The target is a bacterial acetyltransferase (GNAT) family protein.

Target sequence: MIRFIQAEVKHAQPISELIQALAKKYVCPTCDESFHETLLGSMTSQSIKDYIQSGYQYHIAIDPESNIIAVIGMRDSNHLYHLFVSDDYQGQGIARKLWEMAKSASLRQTRHTHFTVNSAVNAEHVYKNFGFKRIAGVRTREGMVDVPMRLDLSENV

Starting nanobody binder, numbered sequentially along the chain: EVQLVESGGGLVQPGRSLTLSCAASGFLLVGFGTGWYRQAPGKQRELVAAILGGRTKYADSVKGRFTISRDNAKNSIYLQMNSLRPEDTALYYCARSNDDFALTEFDRWGQGTQVTVSS

Here is the predicted structure of the unmutated complex.
């Protein structure tokens, strides 16, 4: 069965391998080529290690063969920085499970009133399904293209 | 509390070197675009240098003379300024962007440290 755990520093290399492969396939084509080195440079094993050691919270999904097949990373407890699911495991609710775990962990740590994400254009629907809404239109800066989005946590249900 | 605190400014003679430091507290620099802006009297702030991951960007006026670096363990960035000129006289600000990857659109600022290059 697929296991879901909080990542530790020892997971940084396999996380990096997963997210770089998926970013090259799905994110890089939506951005100018001049941005690709910046994007992938932020996803190295050393970068992921630094993020975890500096307090970012990563959660991973692990298949029965001990491969990391999906990851979510939260910056500042309330900013969704990374969300990647391997092609072979898409459509199984894994992204939502990871999101719910990360959201719960964040809210246990700090009382937030909102979450944010800067979505790749082709991933916006995933975040809409989690309840995020655009807070601005599509942005293009230095070859990067994204859509800033926010999820407000109401005191009312 | 989010803070950026610059240090290392001062009075130096033309042709000399100076190192500026910026320490962040209340947040982590990792994953942010961070860098240095400067503002001379009567002028607008201008980008000096920025860093994100392994990528750096420099204003044309400082290329080859200034070097930006980051130390994640100390949650700090640095600006090594070599071959200083009177035109480099300015208040130097450390800055951070809330955007994931921007190197030029900074929205969080320190109070600044003065660099004066004069005979």
């Amino acid at each position: 069965m697929i296991r879901f755990i909080q990542a530790e520093v020892k997971h940084a290399q396999p996380i990096s391998e997963l997210i770089q492969a998926l970013a090259k396939k799905y994110v890089c084509p939506t951005c100018d080529e001049s941005f690709h080195e910046t994007l992938l440079g932020s996803m190295t094993s050393q970068s992921i290690k630094d993020y975890i050691q500096s307090g970012y919270q990563y959660h991973i999904a692990i298949d029965p063969e001990s491969n990391i097949i999906a990851v979510i990373g939260m910056r500042d407890s309330n900013h969704l920085y990374h969300l990647f699911v391997s092609d072979d495991y898409q459509g199984q609710g894994i992204a939502r499970k990871l999101w719910e775990m990360a959201k719960s962990a964040s809210l246990r740590q700090t009382r937030h009133t909102h979450f944010t994400v800067n979505s790749a254009v082709n991933a916006e629907h995933v975040y809409k399904n989690f309840g995020f809404k655009r807070i601005a239109g599509v942005r293009t800066r230095e070859g990067m293209v994204d859509v800033p989005m926010r999820l407000d946590l109401s005191e009312n249900v | 509390e989010v803070q950026l605190v610059e240090s290392g400014g001062g009075l130096v003679q033309p042709g000399r070197s100076l190192t500026l430091s910026c320490a962040a507290s209340g947040f982590l620099l990792v994953g942010f675009g961070t860098g240095w802006y400067r503002q001379a009297p009567g002028k607008q702030r201008e980008l000096v240098a920025a860093i994100l991951g392994g990528r750096t960007k420099y204003a044309d006026s400082v290329k080859g003379r200034f070097t930006i670096s980051r130390d994640n363990a100390k949650n700090s960035i640095y600006l090594q300024m070599n071959s200083l000129r009177p035109e480099d006289t300015a208040l130097y600000y450390c800055a951070r962007s809330n955007d994931d990857f921007a190197l030029t659109e900074f929205d969080r600022w320190g109070q600044g440290t003065q660099v004066t290059v004069s005979s």

All structures and effects described here are predicted, and none is measured.

## Design 1

Three binder swaps come together: Phe27 to Tyr in CDR1, Leu52 to Pro in CDR2 and Glu105 to Arg in CDR3. Phe27 grazes target Asp76, while Leu52 and Glu105 rest against target Thr38 and Arg141, respectively. Predicted affinity falls relative to the start, and no reliable pose emerges. Repulsion between arginines or strain from proline could contribute.

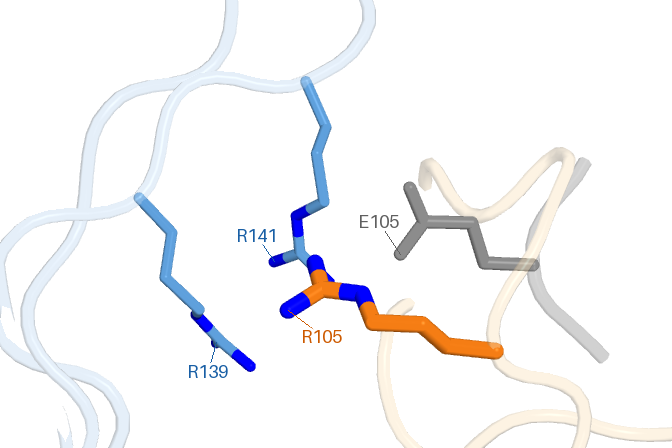
Binder Glu105 (gray) to Arg (orange), overlaid on the earlier pose, with target Arg139 and Arg141 (blue). These views use one predicted model apiece and draw its polar contacts as dashes; the description keeps to bonds found in a majority of the models.

## Design 2

Asp100 to Tyr replaces a CDR3 residue that forms a salt bridge with target Arg75, hydrogen-bonds to His79 and Asn118, and lies against Tyr81. The swap is computed to be unfavorable. The binder's placement becomes uncertain, plausibly because a bulky neutral ring cannot sustain this polar network.

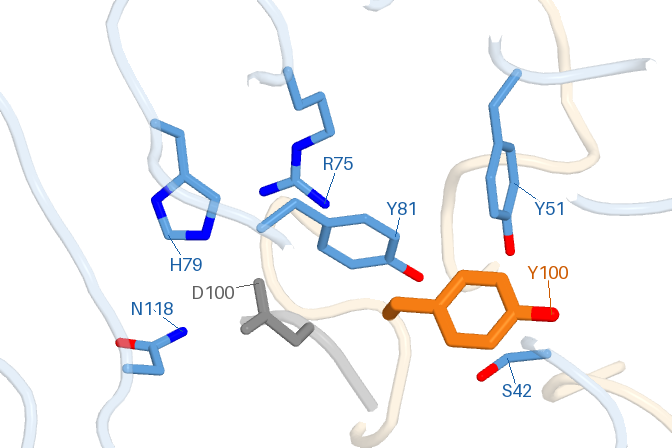
Binder Asp100 to Tyr, with target Arg75, His79, Tyr81 and Asn118.

## Design 3

In CDR3, Asp99 to Val changes a residue that pairs with target Arg139 and Arg141 but also sits near Asp146. Predicted binding is reduced, with no dependable pose. Losing the salt bridges probably outweighs any relief from the nearby negative charge.

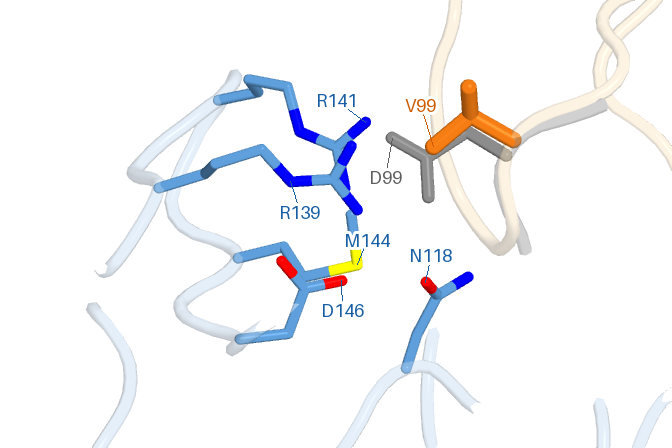
Binder Asp99 to Val, with target Arg139, Arg141 and Asp146.

## Design 4

This design combines Leu28 to Phe (CDR1), Arg55 to Lys (CDR2) and Phe101 to Pro (CDR3). Leu28 touches target Ser54, Arg55 meets target Thr38 and Glu142, and Phe101 nestles against target Phe35, Leu39, Ser42 and Met144. The modelled interaction gets weaker, so the start remains the working design. No clear pose results; losing the ring from a largely hydrophobic patch is one possible cause.

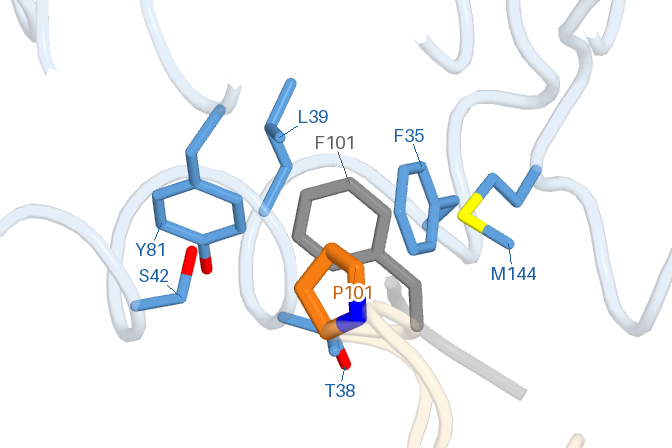
Binder Phe101 to Pro, with target Phe35, Leu39 and Met144.

## Design 5

Phe32 to Leu alters a CDR1 residue lying against target Arg75. Predicted affinity rises sharply, and this becomes the working design. Leucine keeps that contact as the pose shifts: binder Leu28 gains a backbone hydrogen bond to target Tyr56 and binder Val30 reaches target Ser42, although binder Lys57 loses its salt bridge to target Glu142. The smaller side chain may let CDR1 settle more snugly.

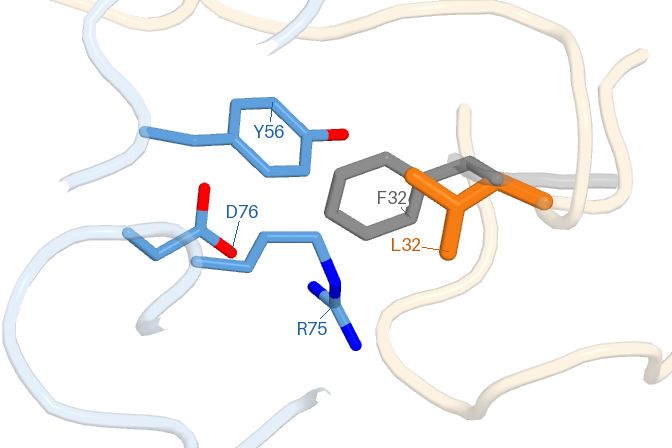
Binder Phe32 to Leu, with target Tyr56, Arg75 and Asp76.

## Design 6

Asp100 to Gln replaces the carboxylate that still engages target Arg75, His79 and Asn118. Predicted affinity decreases greatly. The binder cannot be placed reliably, suggesting that a longer, neutral side chain fits poorly here even when it can form hydrogen bonds.

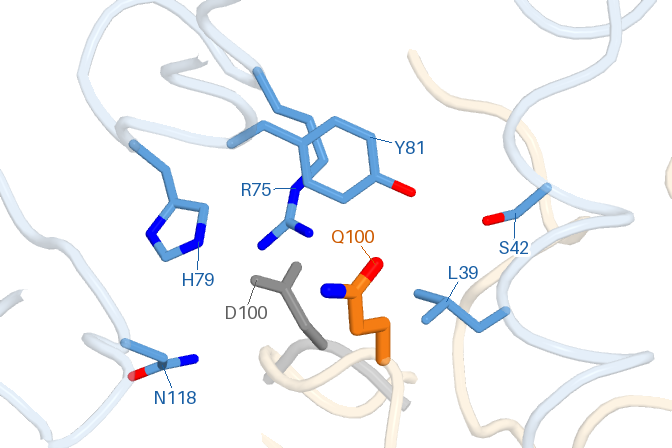
Binder Asp100 to Gln, with target Arg75, His79 and Asn118.

## Design 7

Leu28 to Thr is paired with Asn98 to Asp in CDR3. Leu28 contacts target Asp50, Tyr51 and Tyr56, whereas Asn98 only brushes target Arg75 and Asp76. Predicted binding is improved, and both swaps are carried forward. In a shifted pose, Thr28 lies against target Tyr56 and Arg75 and makes a backbone hydrogen bond to Asp76, while binder Asp98 grazes target Asn118. Reseating CDR1 may help, but neither swap is tested alone.

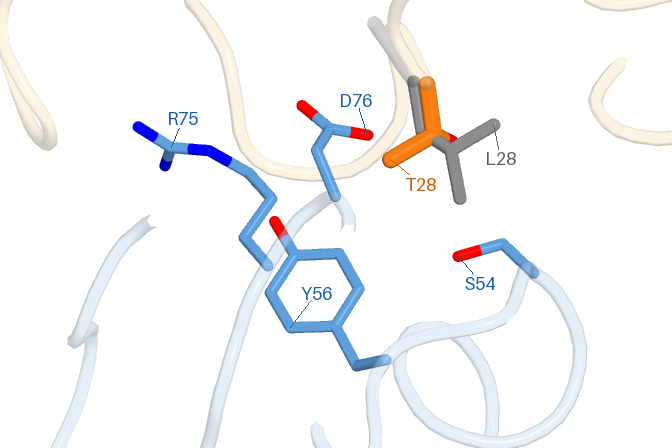
Binder Leu28 to Thr, overlaid in the new pose, with target Tyr56, Arg75 and Asp76.

## Design 8

Leu32 to Phe and Asp100 to Pro change two neighbors of target Arg75, one packed against it and the other paired with its charge. The combination is computed to be strongly unfavorable and yields no trustworthy pose. Both probably contribute, since one reverses Design 5 and the other removes the carboxylate while constraining the backbone.

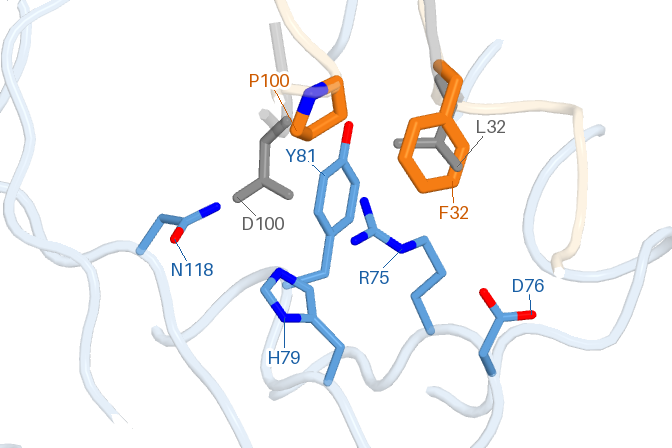
Binder Leu32 to Phe and Asp100 to Pro, with target Arg75, His79 and Asn118.

## Design 9

The swaps are Gly31 to Ala (CDR1), Arg55 to Lys and Asp107 to Gln (CDR3). Gly31 skims the target around Tyr51, Arg55 hydrogen-bonds to target Thr38, and Asp107 forms a salt bridge with target Arg141. Predicted affinity increases, and all three enter the working design. Lys55 pairs with target Glu142, Ala31 makes only light contact, and Gln107 has no stable partner. The pose shifts, bringing binder Thr28 against target Asp50 and Tyr51. The new salt bridge may help, though the swaps' effects cannot be separated.

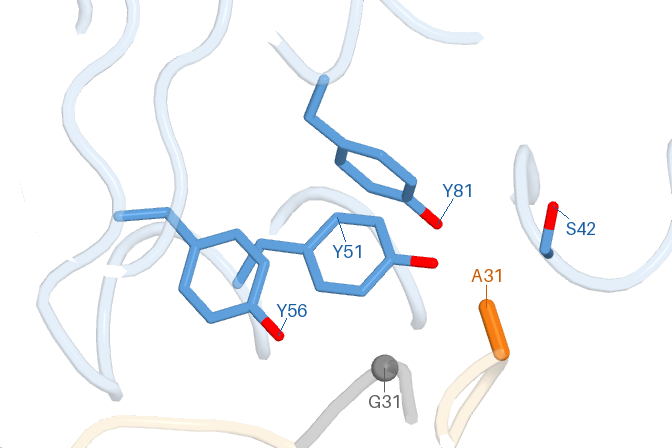
Binder Gly31 to Ala, with target Ser42, Tyr51 and Tyr81.

## Design 10

Thr28 to Phe changes the residue that rests on target Asp50 and Tyr51 and makes a backbone hydrogen bond to Tyr56. The modelled interaction gets much weaker. Of those partners, Phe28 retains only Asp50, and binder Lys55 loses its salt bridge. The ring is probably too bulky for this loop placement.

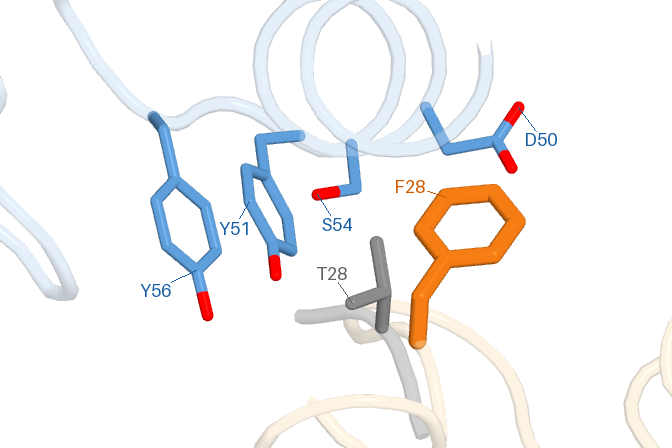
Binder Thr28 to Phe, with target Asp50, Tyr51 and Tyr56.

## Design 11

Val30 to Gly removes a CDR1 side chain lying against Ser42 and Tyr51 on the target's helical surface. Predicted affinity falls steeply. Glycine holds no lasting contact, and binder Thr28 trades its bond to target Tyr56 for others. Lost packing and a more flexible loop are likely causes.

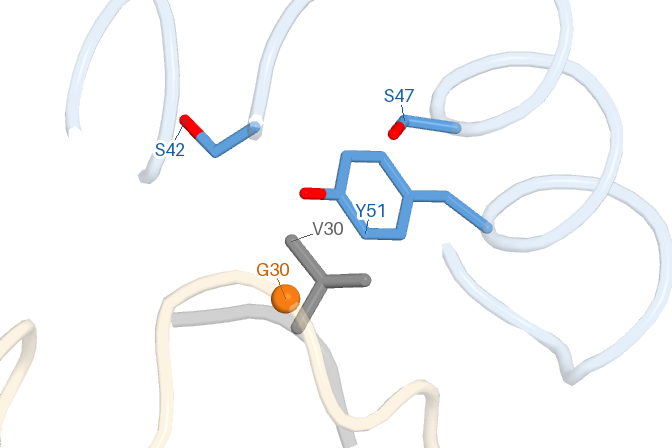
Binder Val30 to Gly, with target Ser42 and Tyr51.

## Design 12

Phe27 to Met, Thr28 to Tyr and Leu32 to Asp all alter CDR1. Phe27 touches target Tyr56, Thr28 meets target Asp50, Tyr51 and Tyr56, and Leu32 leans on target Arg75. Predicted binding is greatly reduced, leaving the pose unresolved. A ring at position 28 may again crowd the site, and aspartate may substitute poorly for leucine's packing.

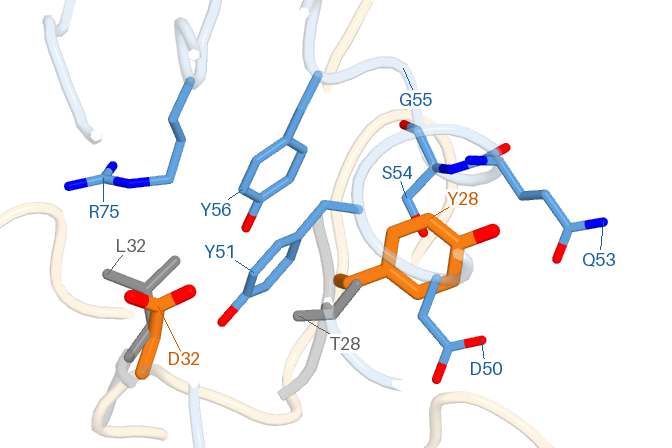
Binder Thr28 to Tyr and Leu32 to Asp, overlaid on the earlier pose, with target Tyr51, Tyr56 and Arg75.

## Design 13

Val30 to Ala shortens the side chain contacting target Ser42 and Tyr51. Predicted affinity decreases. Alanine only grazes Tyr51, and binder Thr28 loses its bond to target Tyr56. The penalty is milder than with glycine, suggesting that a methyl group partly stands in for valine.

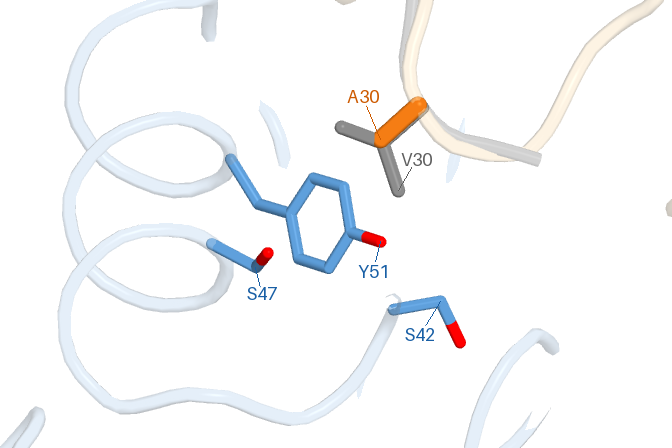
Binder Val30 to Ala, with target Ser42 and Tyr51.

## Design 14

Arg96 to Tyr accompanies Phe101 to His in CDR3. Arg96 pairs with target Asp76 near Arg75, while Phe101 covers target Phe35, Thr38, Leu39, Ser42 and Met144. The modelled interaction gets far weaker. The pose shifts, Tyr96 finds no stable partner, and His101 loses target Thr38 and Ser42. The missing salt bridge, the smaller and more polar ring, or both could be responsible.

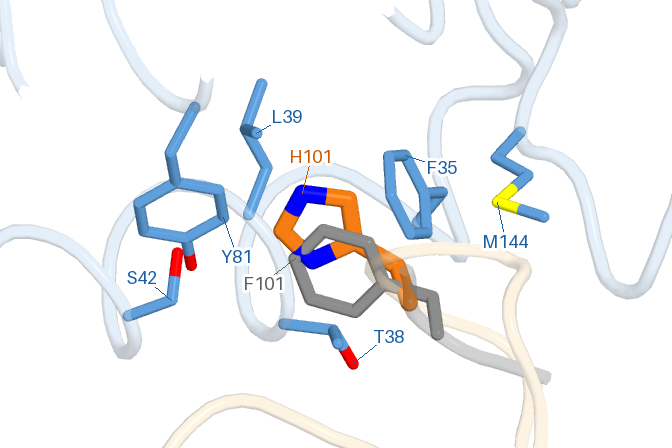
Binder Phe101 to His, with target Phe35, Leu39 and Met144.

## Design 15

Leu32 to Phe, Arg96 to Tyr and Phe101 to Arg replace residues contacting the target's Arg75, Asp76 and Phe35 patch, respectively. Together they are computed to be highly unfavorable. No reliable pose is available to explain this, but the set undoes Design 5, removes a salt bridge and may put charge against a hydrophobic surface.

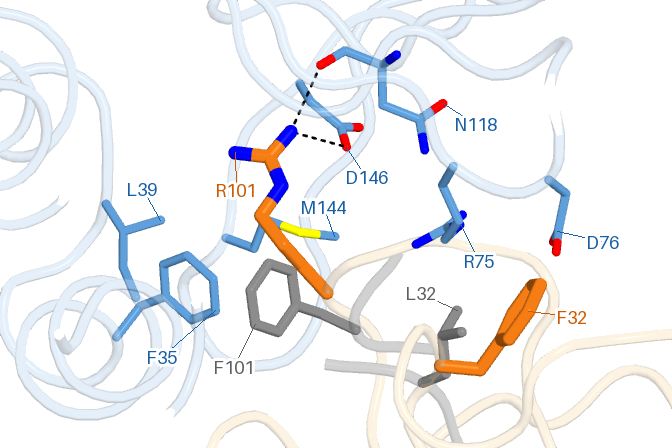
Binder Leu32 to Phe and Phe101 to Arg, with target Phe35, Leu39 and Arg75.

## Design 16

Phe101 to Glu exchanges the ring lying against target Phe35, Leu39 and Met144 for a carboxylate. Predicted affinity falls sharply. Glutamate hydrogen-bonds to target Ser42 and Tyr81 but loses Leu39 and Met144. The new bonds probably cannot repay the lost packing and the cost of partly burying a charge.

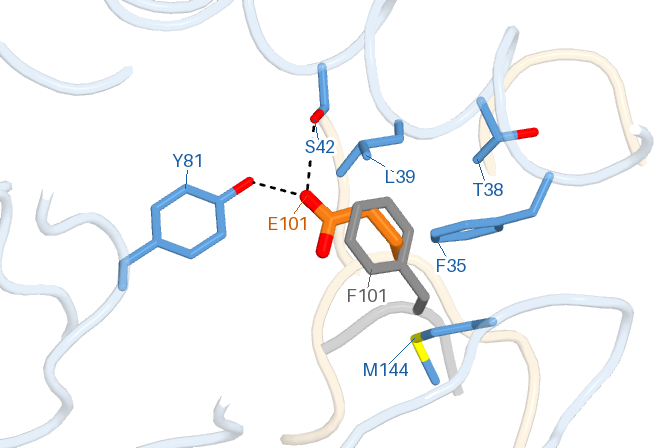
Binder Phe101 to Glu, with target Phe35, Ser42 and Tyr81.

## What the predictions favor

Design 9 ranks highest in the series, with predicted binding far stronger than the start's. It carries Leu28 to Thr, Gly31 to Ala, Phe32 to Leu, Arg55 to Lys, Asn98 to Asp and Asp107 to Gln.

Final sequence: EVQLVESGGGLVQPGRSLTLSCAASGFTLVALGTGWYRQAPGKQRELVAAILGGKTKYADSVKGRFTISRDNAKNSIYLQMNSLRPEDTALYYCARSDDDFALTEFQRWGQGTQVTVSS

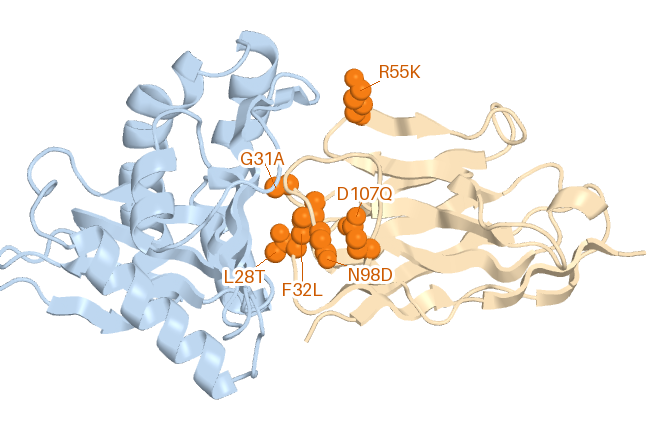
The final complex, with the target pale blue, the binder pale orange and side chains differing from the start as orange spheres.

In CDR3, the predictions favor two acidic residues followed by a nonpolar ring: Asp99 for target Arg139 and Arg141, Asp100 for target Arg75, His79 and Asn118, and Phe101 for target Phe35, Leu39 and Met144. In CDR1, they favor moderate size: leucine over phenylalanine at 32, valine at 30 and threonine at 28. Binder Lys55 and Arg96 add salt bridges to target Glu142 and Asp76, though neither position is varied alone. The predictions argue against neutralizing binder position 99 or 100, putting charge at 101, shrinking Val30 or placing a bulky ring at 28.